Antibody substitutions against ribosomal silencing factor RsfS

The target is ribosomal silencing factor RsfS from Acidobacteriota: MTLDSRLATVVDAARSKKAFRIRLVDVSQIASFTDTMAFMSGGSDRQNRAIAEAIEDALKLADERPISREGEANGNWVLLDYGNLVVHVMDEETRRHYNLEGLWSTGLELELPAETHPDSEVRS

The starting antibody Fv, numbered sequentially along each chain, is: VH: QVQLVQSGAEVKKPGSSVKVSCKASGYTSNIYIFSWVRQAPGQGLEWIGGILVALSAANYNAKFQGRVTITVDKSTTTAYMELSSLRSEDTAVYFCARPFPLSSTEPEVVWGQGTTVTVSS VL: DIQMTQSPSSLSASVGDRVTITCKASQSIDDDLAWYQQKPGKAPKFLIYAADNLASGVPDRFSGSGSGTDFTLTISSLQPEDFATYFCQQLNFVSSTFGQGTKLEIK

Predicted starting complex, target first:
């Protein structure tokens, strides 16, 4: 599965669970451990776990599993490591508190894949 | 409750290296950041770099790039900062910090007690 | 690199005074600014995050404000334990930068 295909799958799955403030950052020029970081938020620890689970389930259909995952029991920050992609699902307070986007802020922000679900704009 | 305990004071000669440890307790997962900051006598705070523990992914202040290595041992929850090619101006108190315990609903930074590194002839 | 400049570098004040310390970033950092208090021989103590949010256990006489490039720490009624050095910190981009500090001394 290509990185672009992974990103589309991740964003689509996240949107299916109403994730908000989704950001994709290309860090390949400033980090050696991954190519892209995805940041997103849910409104509660339960929603964060649901978002992360939806992402895992969607990628599992393509026979891809995370190298590691962390923080699922807490829910305020779930991290999924897929090698060339790292996904952060965080509540807004935790996201502001750790400011990971600040640490990687010289990366290149990527455009999100077009939304493919209940927005009628996409169907036409 | 999160606590950070750092290794003891060190006296070093110019050109040598120092490795400072920072052991954390009270963590329930590996999702956190260690930051390293130093303070020369009578001077302000200077960020050296940090590490995202879950990924062992370190980021450095450009001033120290090439001389500093930050690592973590996940099994002991211990971060390390190694500074090489020491100079007299590297004499400082070196702090580790962990911004924000995961279990807190309010933000805070936990600091280690500091490690004095003296570089002298 | 972003430069953080604090004003004043030192300040003398009396218990009960209202004091204001400023921090200026060389370019916009939105609200990615923290404030710290440090006493001699001690690690810094976290006061304010995201420019205006009080950290846990910090008295409400401390407040922060600002966004973009201009930030302010205010102590509304100075207490004896507030005599210390105060630092701002920018947490943005791949690096973090501290202001040079403001020493608050008893008059």
């Amino acid at each position: 599965m290509t990185l672009d295909s992974r990103l589309a799958t991740v964003v689509d799955a996240a949107r299916s669970k109403k994730a908000f403030r989704i950001r994709l950052v290309d860090v390949s020029q400033i980090a050696s451990f991954t190519d892209t970081m995805a940041f997103m938020s849910g409104g509660s620890d339960r929603q964060n776990r649901a978002i992360a689970e939806a992402i895992e389930d969607a990628l599992k259909l393509a026979d891809e599993r995370p190298i590691s995952r962390e923080g699922e029991a807490n829910g305020n920050w779930v991290l999924l490591d897929y090698g060339n992609l790292v996904v952060h699902v965080m509540d807004e307070e935790t996201r502001r508190h750790y400011n990971l986007e600040g640490l990687w802020s010289t990366g290149l922000e990527l455009e999100l894949p077009a939304e493919t679900h209940p927005d009628s704009e996409v169907r036409s | 409750q999160v606590q950070l305990v750092q290794s003891g004071a060190e006296v070093k000669k110019p050109g040598s290296s120092v490795k400072v440890s920072c052991k954390a307790s009270g963590y329930t997962s590996n999702i956190y950041i260690f930051s390293w900051v130093r303070q020369a006598p009578g001077q302000g705070l200077e960020w050296i770099g940090g590490i995202l523990v879950a990924l062992s992914a370190a980021n450095y202040n450009a001033k120290f790039q090439g001389r500093v290595t930050i690592t973590v041992d996940k099994s002991t929850t211990t971060a390390y900062m190694e500074l090489s090619s020491l100079r007299s101006e590297d004499t400082a108190v070196y702090f580790c910090a962990r911004p924000f315990p995961l279990s807190s609903t309010e933000p805070e930074v936990v600091w280690g007690q500091g490690t004095t590194v003296t570089v002298s002839s | 690199d972003i430069q953080m400049t604090q004003s004043p570098s030192s300040l003398s004040a009396s218990v009960g005074d209202r004091v204001t310390i400023t921090c200026k970033a060389s370019q916009s950092i939105d609200d990615d600014l923290a404030w710290y208090q440090q006493k001699p021989g001690k690690a810094p103590k976290f006061l304010i995050y995201a420019a205006d949010n009080l950290a846990s256990g910090v008295p409400d006489r401390f407040s922060g404000s600002g966004s973009g490039t201009d930030f302010t720490l205010t102590i509304s009624s100075l207490q004896p334990e507030d005599f210390a050095t105060y630092f701002c910190q920018q947490l943005n981009f791949v690096s973090s930068t501290f202001g040079q500090g403001t020493k608050l001394e008893i008059k």

All structures and binding effects here are predicted rather than measured, and they may be mistaken.

Trial 1 is heavy-chain I33L/L55R. I33 grazes target Y98, while L55 nestles among target F33, L79, D81 and V86. The pair is predicted to be severely damaging, and no reliable binding pose emerges. Arginine probably fits poorly in this largely nonpolar patch, despite the nearby aspartate, though I33L may share the blame.

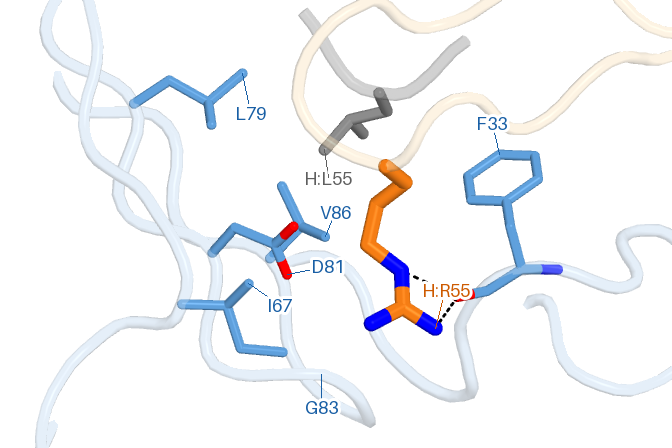
Heavy-chain L55R, with the old side chain in gray, the new one in orange, and target residues including F33, L79, D81 and V86 in blue. Dashes in these pictures mark polar contacts in a single prediction; the text goes by what most predictions agree on, which may be fewer bonds.

Trial 2 combines heavy-chain I33V, at the edge of target Y98, with light-chain V94P, where valine rests on target L103. The result is computed to be unfavorable. The pose is uncertain, but proline could distort the light chain's third binding loop, CDR-L3.

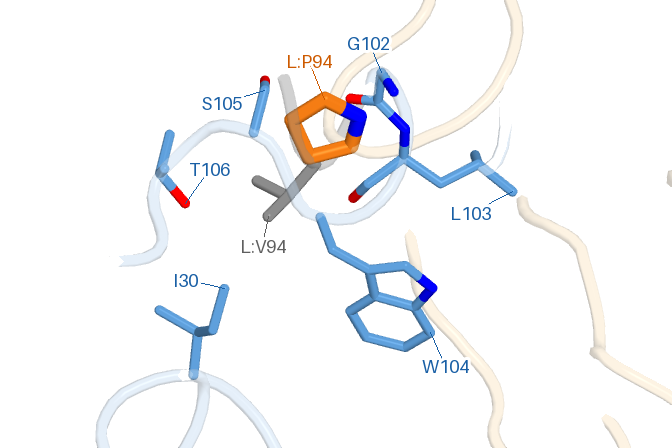
Light-chain V94P, overlaid on the earlier design's pose near target G102, L103 and W104.

In trial 3, heavy-chain L52W/T105R replaces a leucine lying against target W77 and a threonine with no stable contact. This is predicted to be damaging. The antibody cannot be placed with confidence, so crowding by the bulky tryptophan is only a possibility.

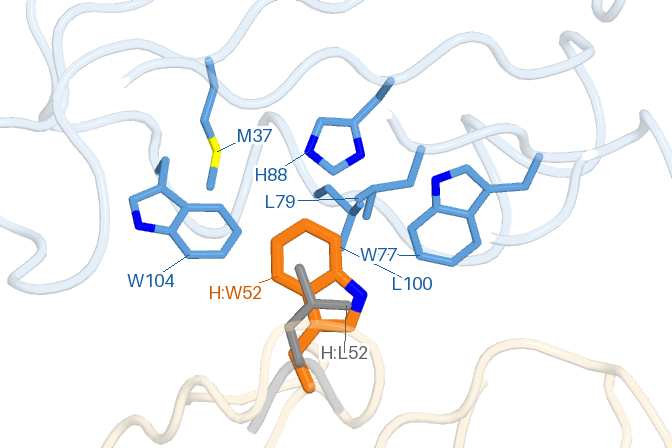
Heavy-chain L52W beside target W77, L79 and L100.

Trial 4 is heavy-chain L55W/F100M. L55 occupies the patch around target F33, and F100 leans on target H97 and Y98. The combination is computed to be unfavorable, again without a dependable pose. Tryptophan may be too large for the patch, or methionine may poorly replace a flat ring.

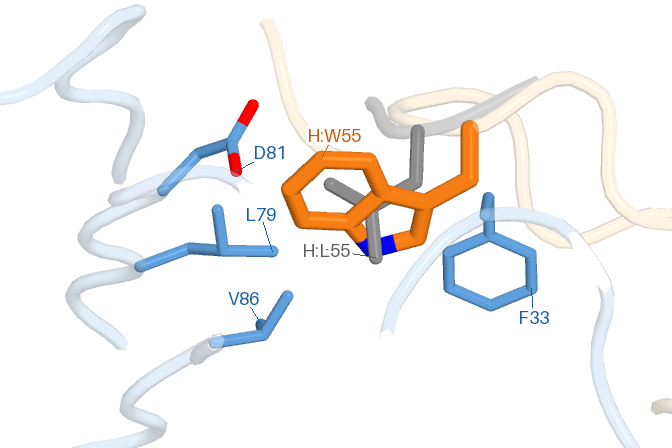
Heavy-chain L55W among target F33, L79, D81 and V86.

Trial 5 makes one substitution, heavy-chain I31M, at a CDR-H1 position with no steady hold on the target. It is predicted to be advantageous, and this variant becomes the incumbent, the design on which subsequent trials build. Methionine reaches target E70, G71, W77 and L79, suggesting that its longer, flexible side chain covers surface that isoleucine misses here.

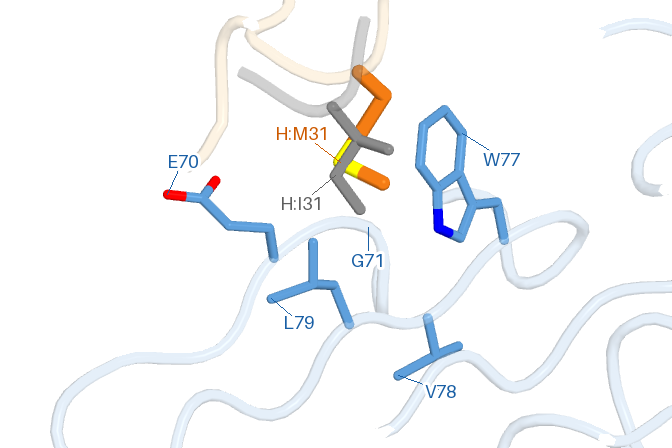
Heavy-chain I31M with target E70, G71, W77 and L79.

Trial 6 is heavy-chain L52Y/F100L. In the incumbent, L52 touches target W77 and L100, and F100 makes a backbone hydrogen bond to target H97. The change is computed to be strongly unfavorable and yields no trustworthy pose. Both aromatic replacements at position 52 fare poorly, hinting at limited room, although neither is tested alone.

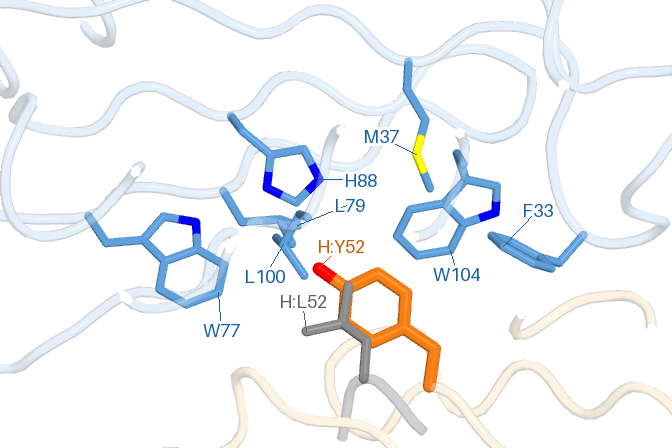
Heavy-chain L52Y near target W77, L100 and W104.

Trial 7 pairs heavy-chain M31L with light-chain D32N. The methionine covers target E70, G71, W77 and L79, and the aspartate forms a salt bridge with target R96. Together they are computed to be favorable, and both carry forward. Leucine keeps methionine's contacts, while asparagine gives up the bridge and only brushes target N99. Heavy-chain F100 also settles against target H97. The less flexible leucine may cover the same surface at a lower entropic cost, but its share of the gain is unknown.

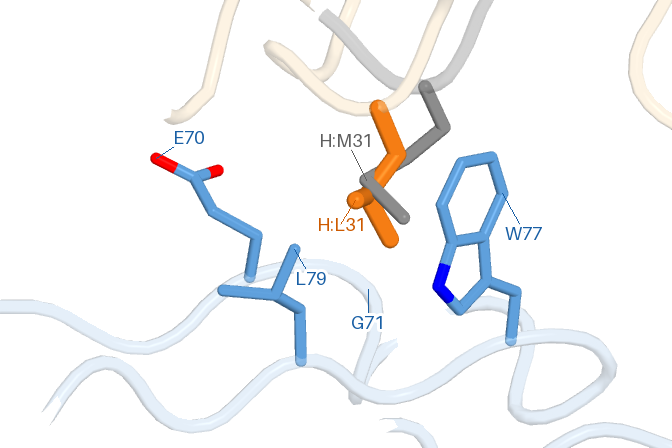
Heavy-chain M31L against target E70, G71, W77 and L79.

Trial 8 introduces two acids, heavy-chain P99E and light-chain L91D. The proline skims target H97, and the leucine has no lasting contact. Predicted to be advantageous, the pair joins the incumbent. Glutamate hydrogen-bonds to target H97 and lies against Y98, while aspartate sits at the fringe of H97. Polar partners seem to suit this histidine, even though heavy-chain F100 loses its hold on it.

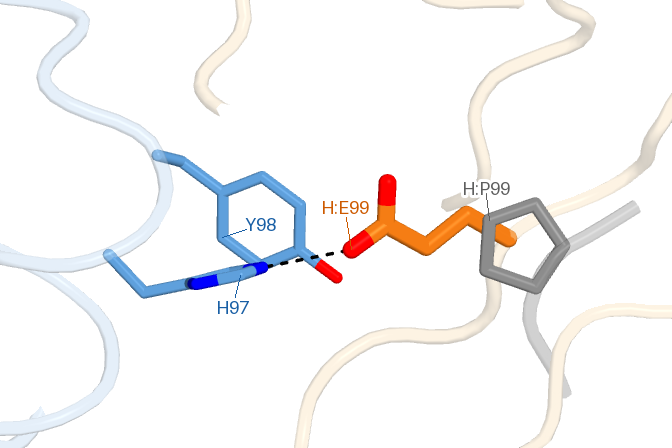
Heavy-chain P99E by target H97 and Y98, with the old binder superimposed on the new pose.

Trial 9, heavy-chain F34I/P107R, changes two residues that make no consistent target contact. It is computed to be favorable, and both substitutions stay. I34 remains out of contact, but R107 lies along target H97 and hydrogen-bonds to it. New hydrogen bonds also link heavy-chain E99 to target Y98 and the backbone of light-chain D91 to target H97. This richer polar network is a plausible cause, though I34 could help indirectly.

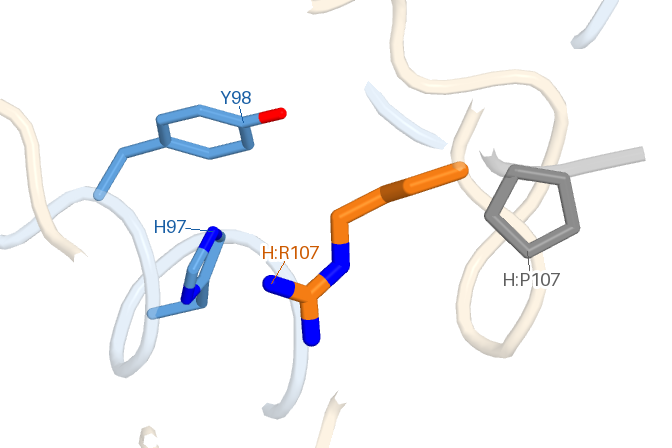
Heavy-chain P107R next to target H97 and Y98.

Trial 10 is light-chain D91M/V94K. D91 holds that backbone bond to target H97, and V94 touches target N99 and L103. The effect is predicted to be severely damaging. Methionine makes no stable contact, lysine still meets L103, and heavy-chain R107 loses its hydrogen bond to H97. Disrupting the histidine's network and placing a charge against leucine could both contribute.

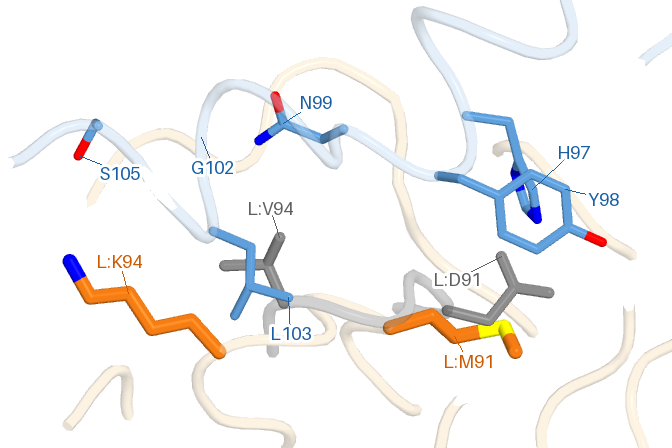
Light-chain D91M/V94K with target H97, Y98, N99 and L103.

Trial 11 tests light-chain N92D, where asparagine lightly touches target H97 and Y98. It is predicted to be tolerated, with no clear gain, so the incumbent stands. Aspartate rests against target N99, a contact that apparently adds little.

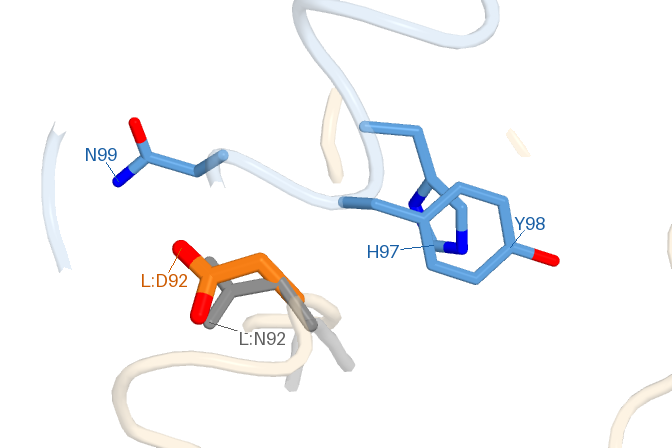
Light-chain N92D alongside target H97, Y98 and N99.

Trial 12 joins heavy-chain L31H to light-chain F93L. The leucine contacts target E70, W77 and L79, and the phenylalanine contacts target L100 and L103. This variant is computed to be unfavorable. Histidine loses L79, and neighboring heavy-chain N30 loses its hydrogen bonds to E70. Light-chain L93 trades L103 for packing and a backbone hydrogen bond with target Y98, while light-chain D91 loses its bond to target H97. The lost hydrogen bonds may outweigh the new one.

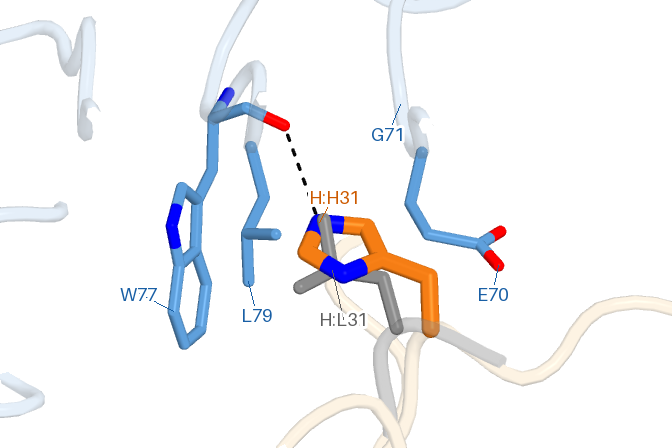
Heavy-chain L31H near target E70, W77 and L79.

Trial 13 combines heavy-chain L31I, on the same target patch, with light-chain N32S, where asparagine grazes target R96 and H97. The pair is predicted to be tolerated but is not adopted. Isoleucine retains E70 and W77 without L79, and serine just reaches R96. The L79 contact therefore looks dispensable in this background.

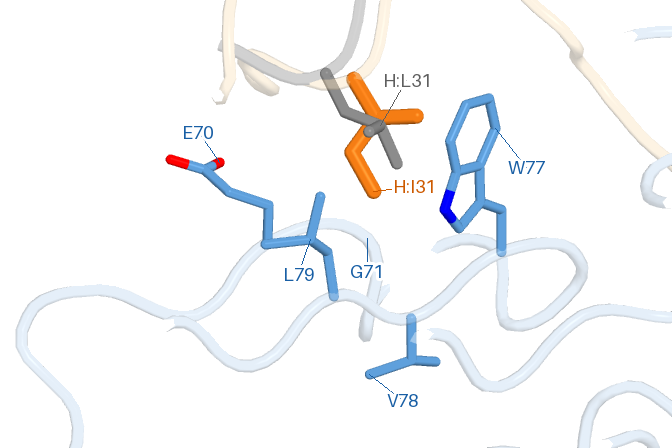
Heavy-chain L31I beside target E70, W77 and L79.

Trial 14 makes heavy-chain R107L and light-chain V94L. Arginine hydrogen-bonds to target H97, and valine sits against target N99 and L103. The outcome is computed to be roughly neutral, leaving the incumbent in place. Heavy-chain L107 only skims H97 and Y98, and light-chain L94 keeps L103. The contacts do not explain why losing the arginine costs so little.

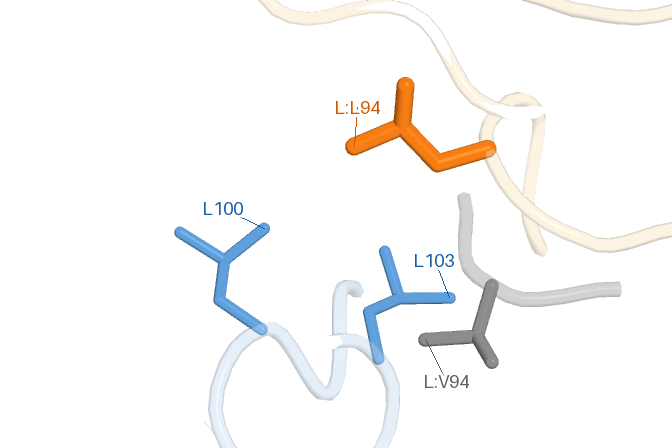
Light-chain V94L near target L100 and L103, with the old binder overlaid on the new pose.

Trial 15 couples light-chain V94L with heavy-chain F100Y. The valine again starts against target N99 and L103, while the phenylalanine now only brushes target N74. This pairing is predicted to be advantageous and becomes the incumbent. Tyrosine hydrogen-bonds to N74, as does the backbone of heavy-chain P101. Light-chain L94 touches L103, and light-chain N92 bonds to the backbone of target Y98. The added hydroxyl is an attractive explanation, but neither substitution is tested alone.

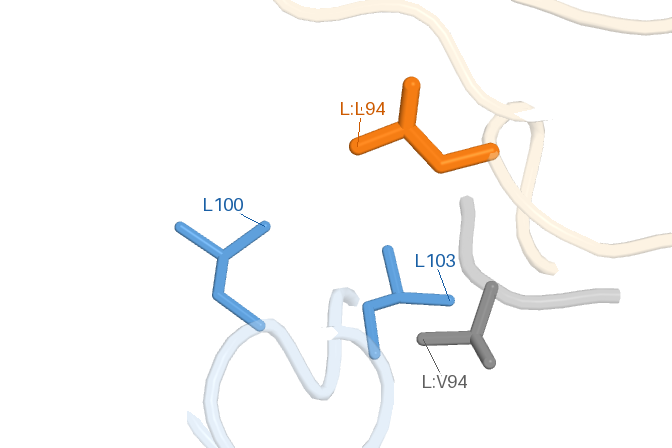
Light-chain V94L with target L100 and L103, the old binder again aligned to the new pose.

Trial 16 is heavy-chain A54K/T105N. Alanine lies just within reach of target E70 and L79, and threonine has no regular partner. The pair is predicted to be damaging. Lysine gains a salt bridge to target E70 and a hydrogen bond to target S68, while asparagine grazes target E93. However, heavy-chain N30 loses a hydrogen bond and packing with E70, and heavy-chain L55 leaves L79. Lysine may be displacing better contacts than it supplies.

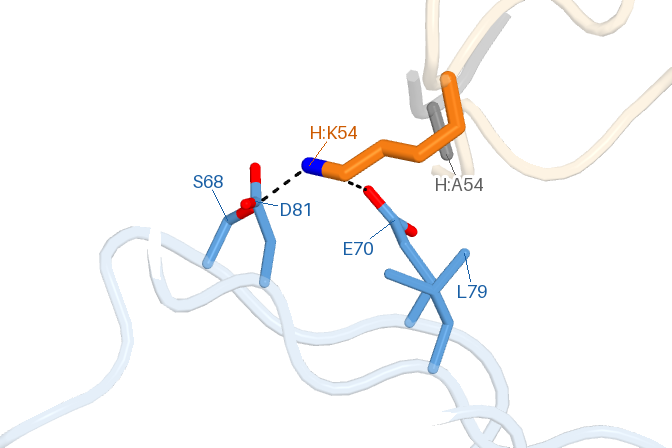
Heavy-chain A54K among target S68, E70, L79 and D81.

Trial 17 is heavy-chain R107T, replacing an arginine that lies against target H97. It is computed to be unfavorable. Threonine scarcely reaches target H97 and Y98, heavy-chain I33 and E99 lose their packing against Y98, and heavy-chain P101 loses its bond to target N74. Since leucine is tolerated here in trial 14, albeit with another substitution, side-chain size or shape may matter more than charge.

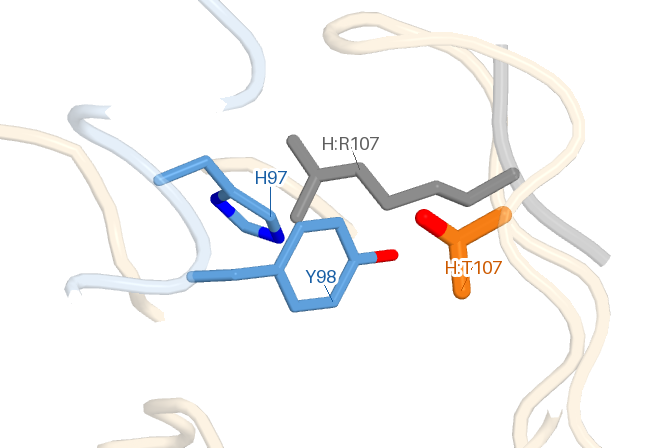
Heavy-chain R107T by target H97 and Y98.

The best design overall comes from trial 15 and is computed to be far more favorable than the start. It carries heavy-chain I31L/F34I/P99E/F100Y/P107R and light-chain D32N/L91D/V94L, and its interface is modelled with confidence.

Its sequence is: VH: QVQLVQSGAEVKKPGSSVKVSCKASGYTSNLYIISWVRQAPGQGLEWIGGILVALSAANYNAKFQGRVTITVDKSTTTAYMELSSLRSEDTAVYFCAREYPLSSTEREVVWGQGTTVTVSS VL: DIQMTQSPSSLSASVGDRVTITCKASQSIDDNLAWYQQKPGKAPKFLIYAADNLASGVPDRFSGSGSGTDFTLTISSLQPEDFATYFCQQDNFLSSTFGQGTKLEIK

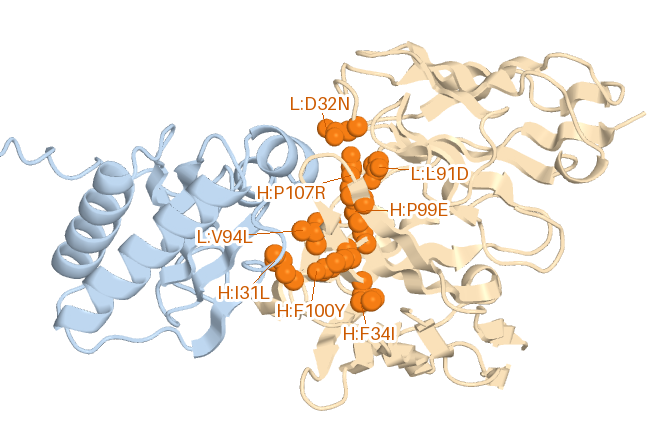
The whole final complex, with the target in pale blue, the binder in pale orange and side chains that differ from the start as orange spheres.

Against RsfS, the predictions favor medium-sized nonpolar side chains over target F33, W77, L79 and V86. Leucines at heavy-chain 31, 52 and 55 fill that role, with some latitude at 31. Valine or leucine at light-chain 94 suits target L103. Around target H97 and Y98, the favored partners are polar: acids at heavy-chain 99 and light-chain 91, supported by a sizable residue such as arginine at heavy-chain 107. Hydrogen bonds from heavy-chain Y100 to target N74, and from heavy-chain S29 and N30 to target E70, round out the modelled interface.

The predictions argue against threonine at heavy-chain 107. With less certainty, because these substitutions come in pairs, they also disfavor large aromatics at heavy-chain 52 and 55, positive charges at heavy-chain 54 and 55, histidine at heavy-chain 31, methionine at light-chain 91, and proline or lysine at light-chain 94.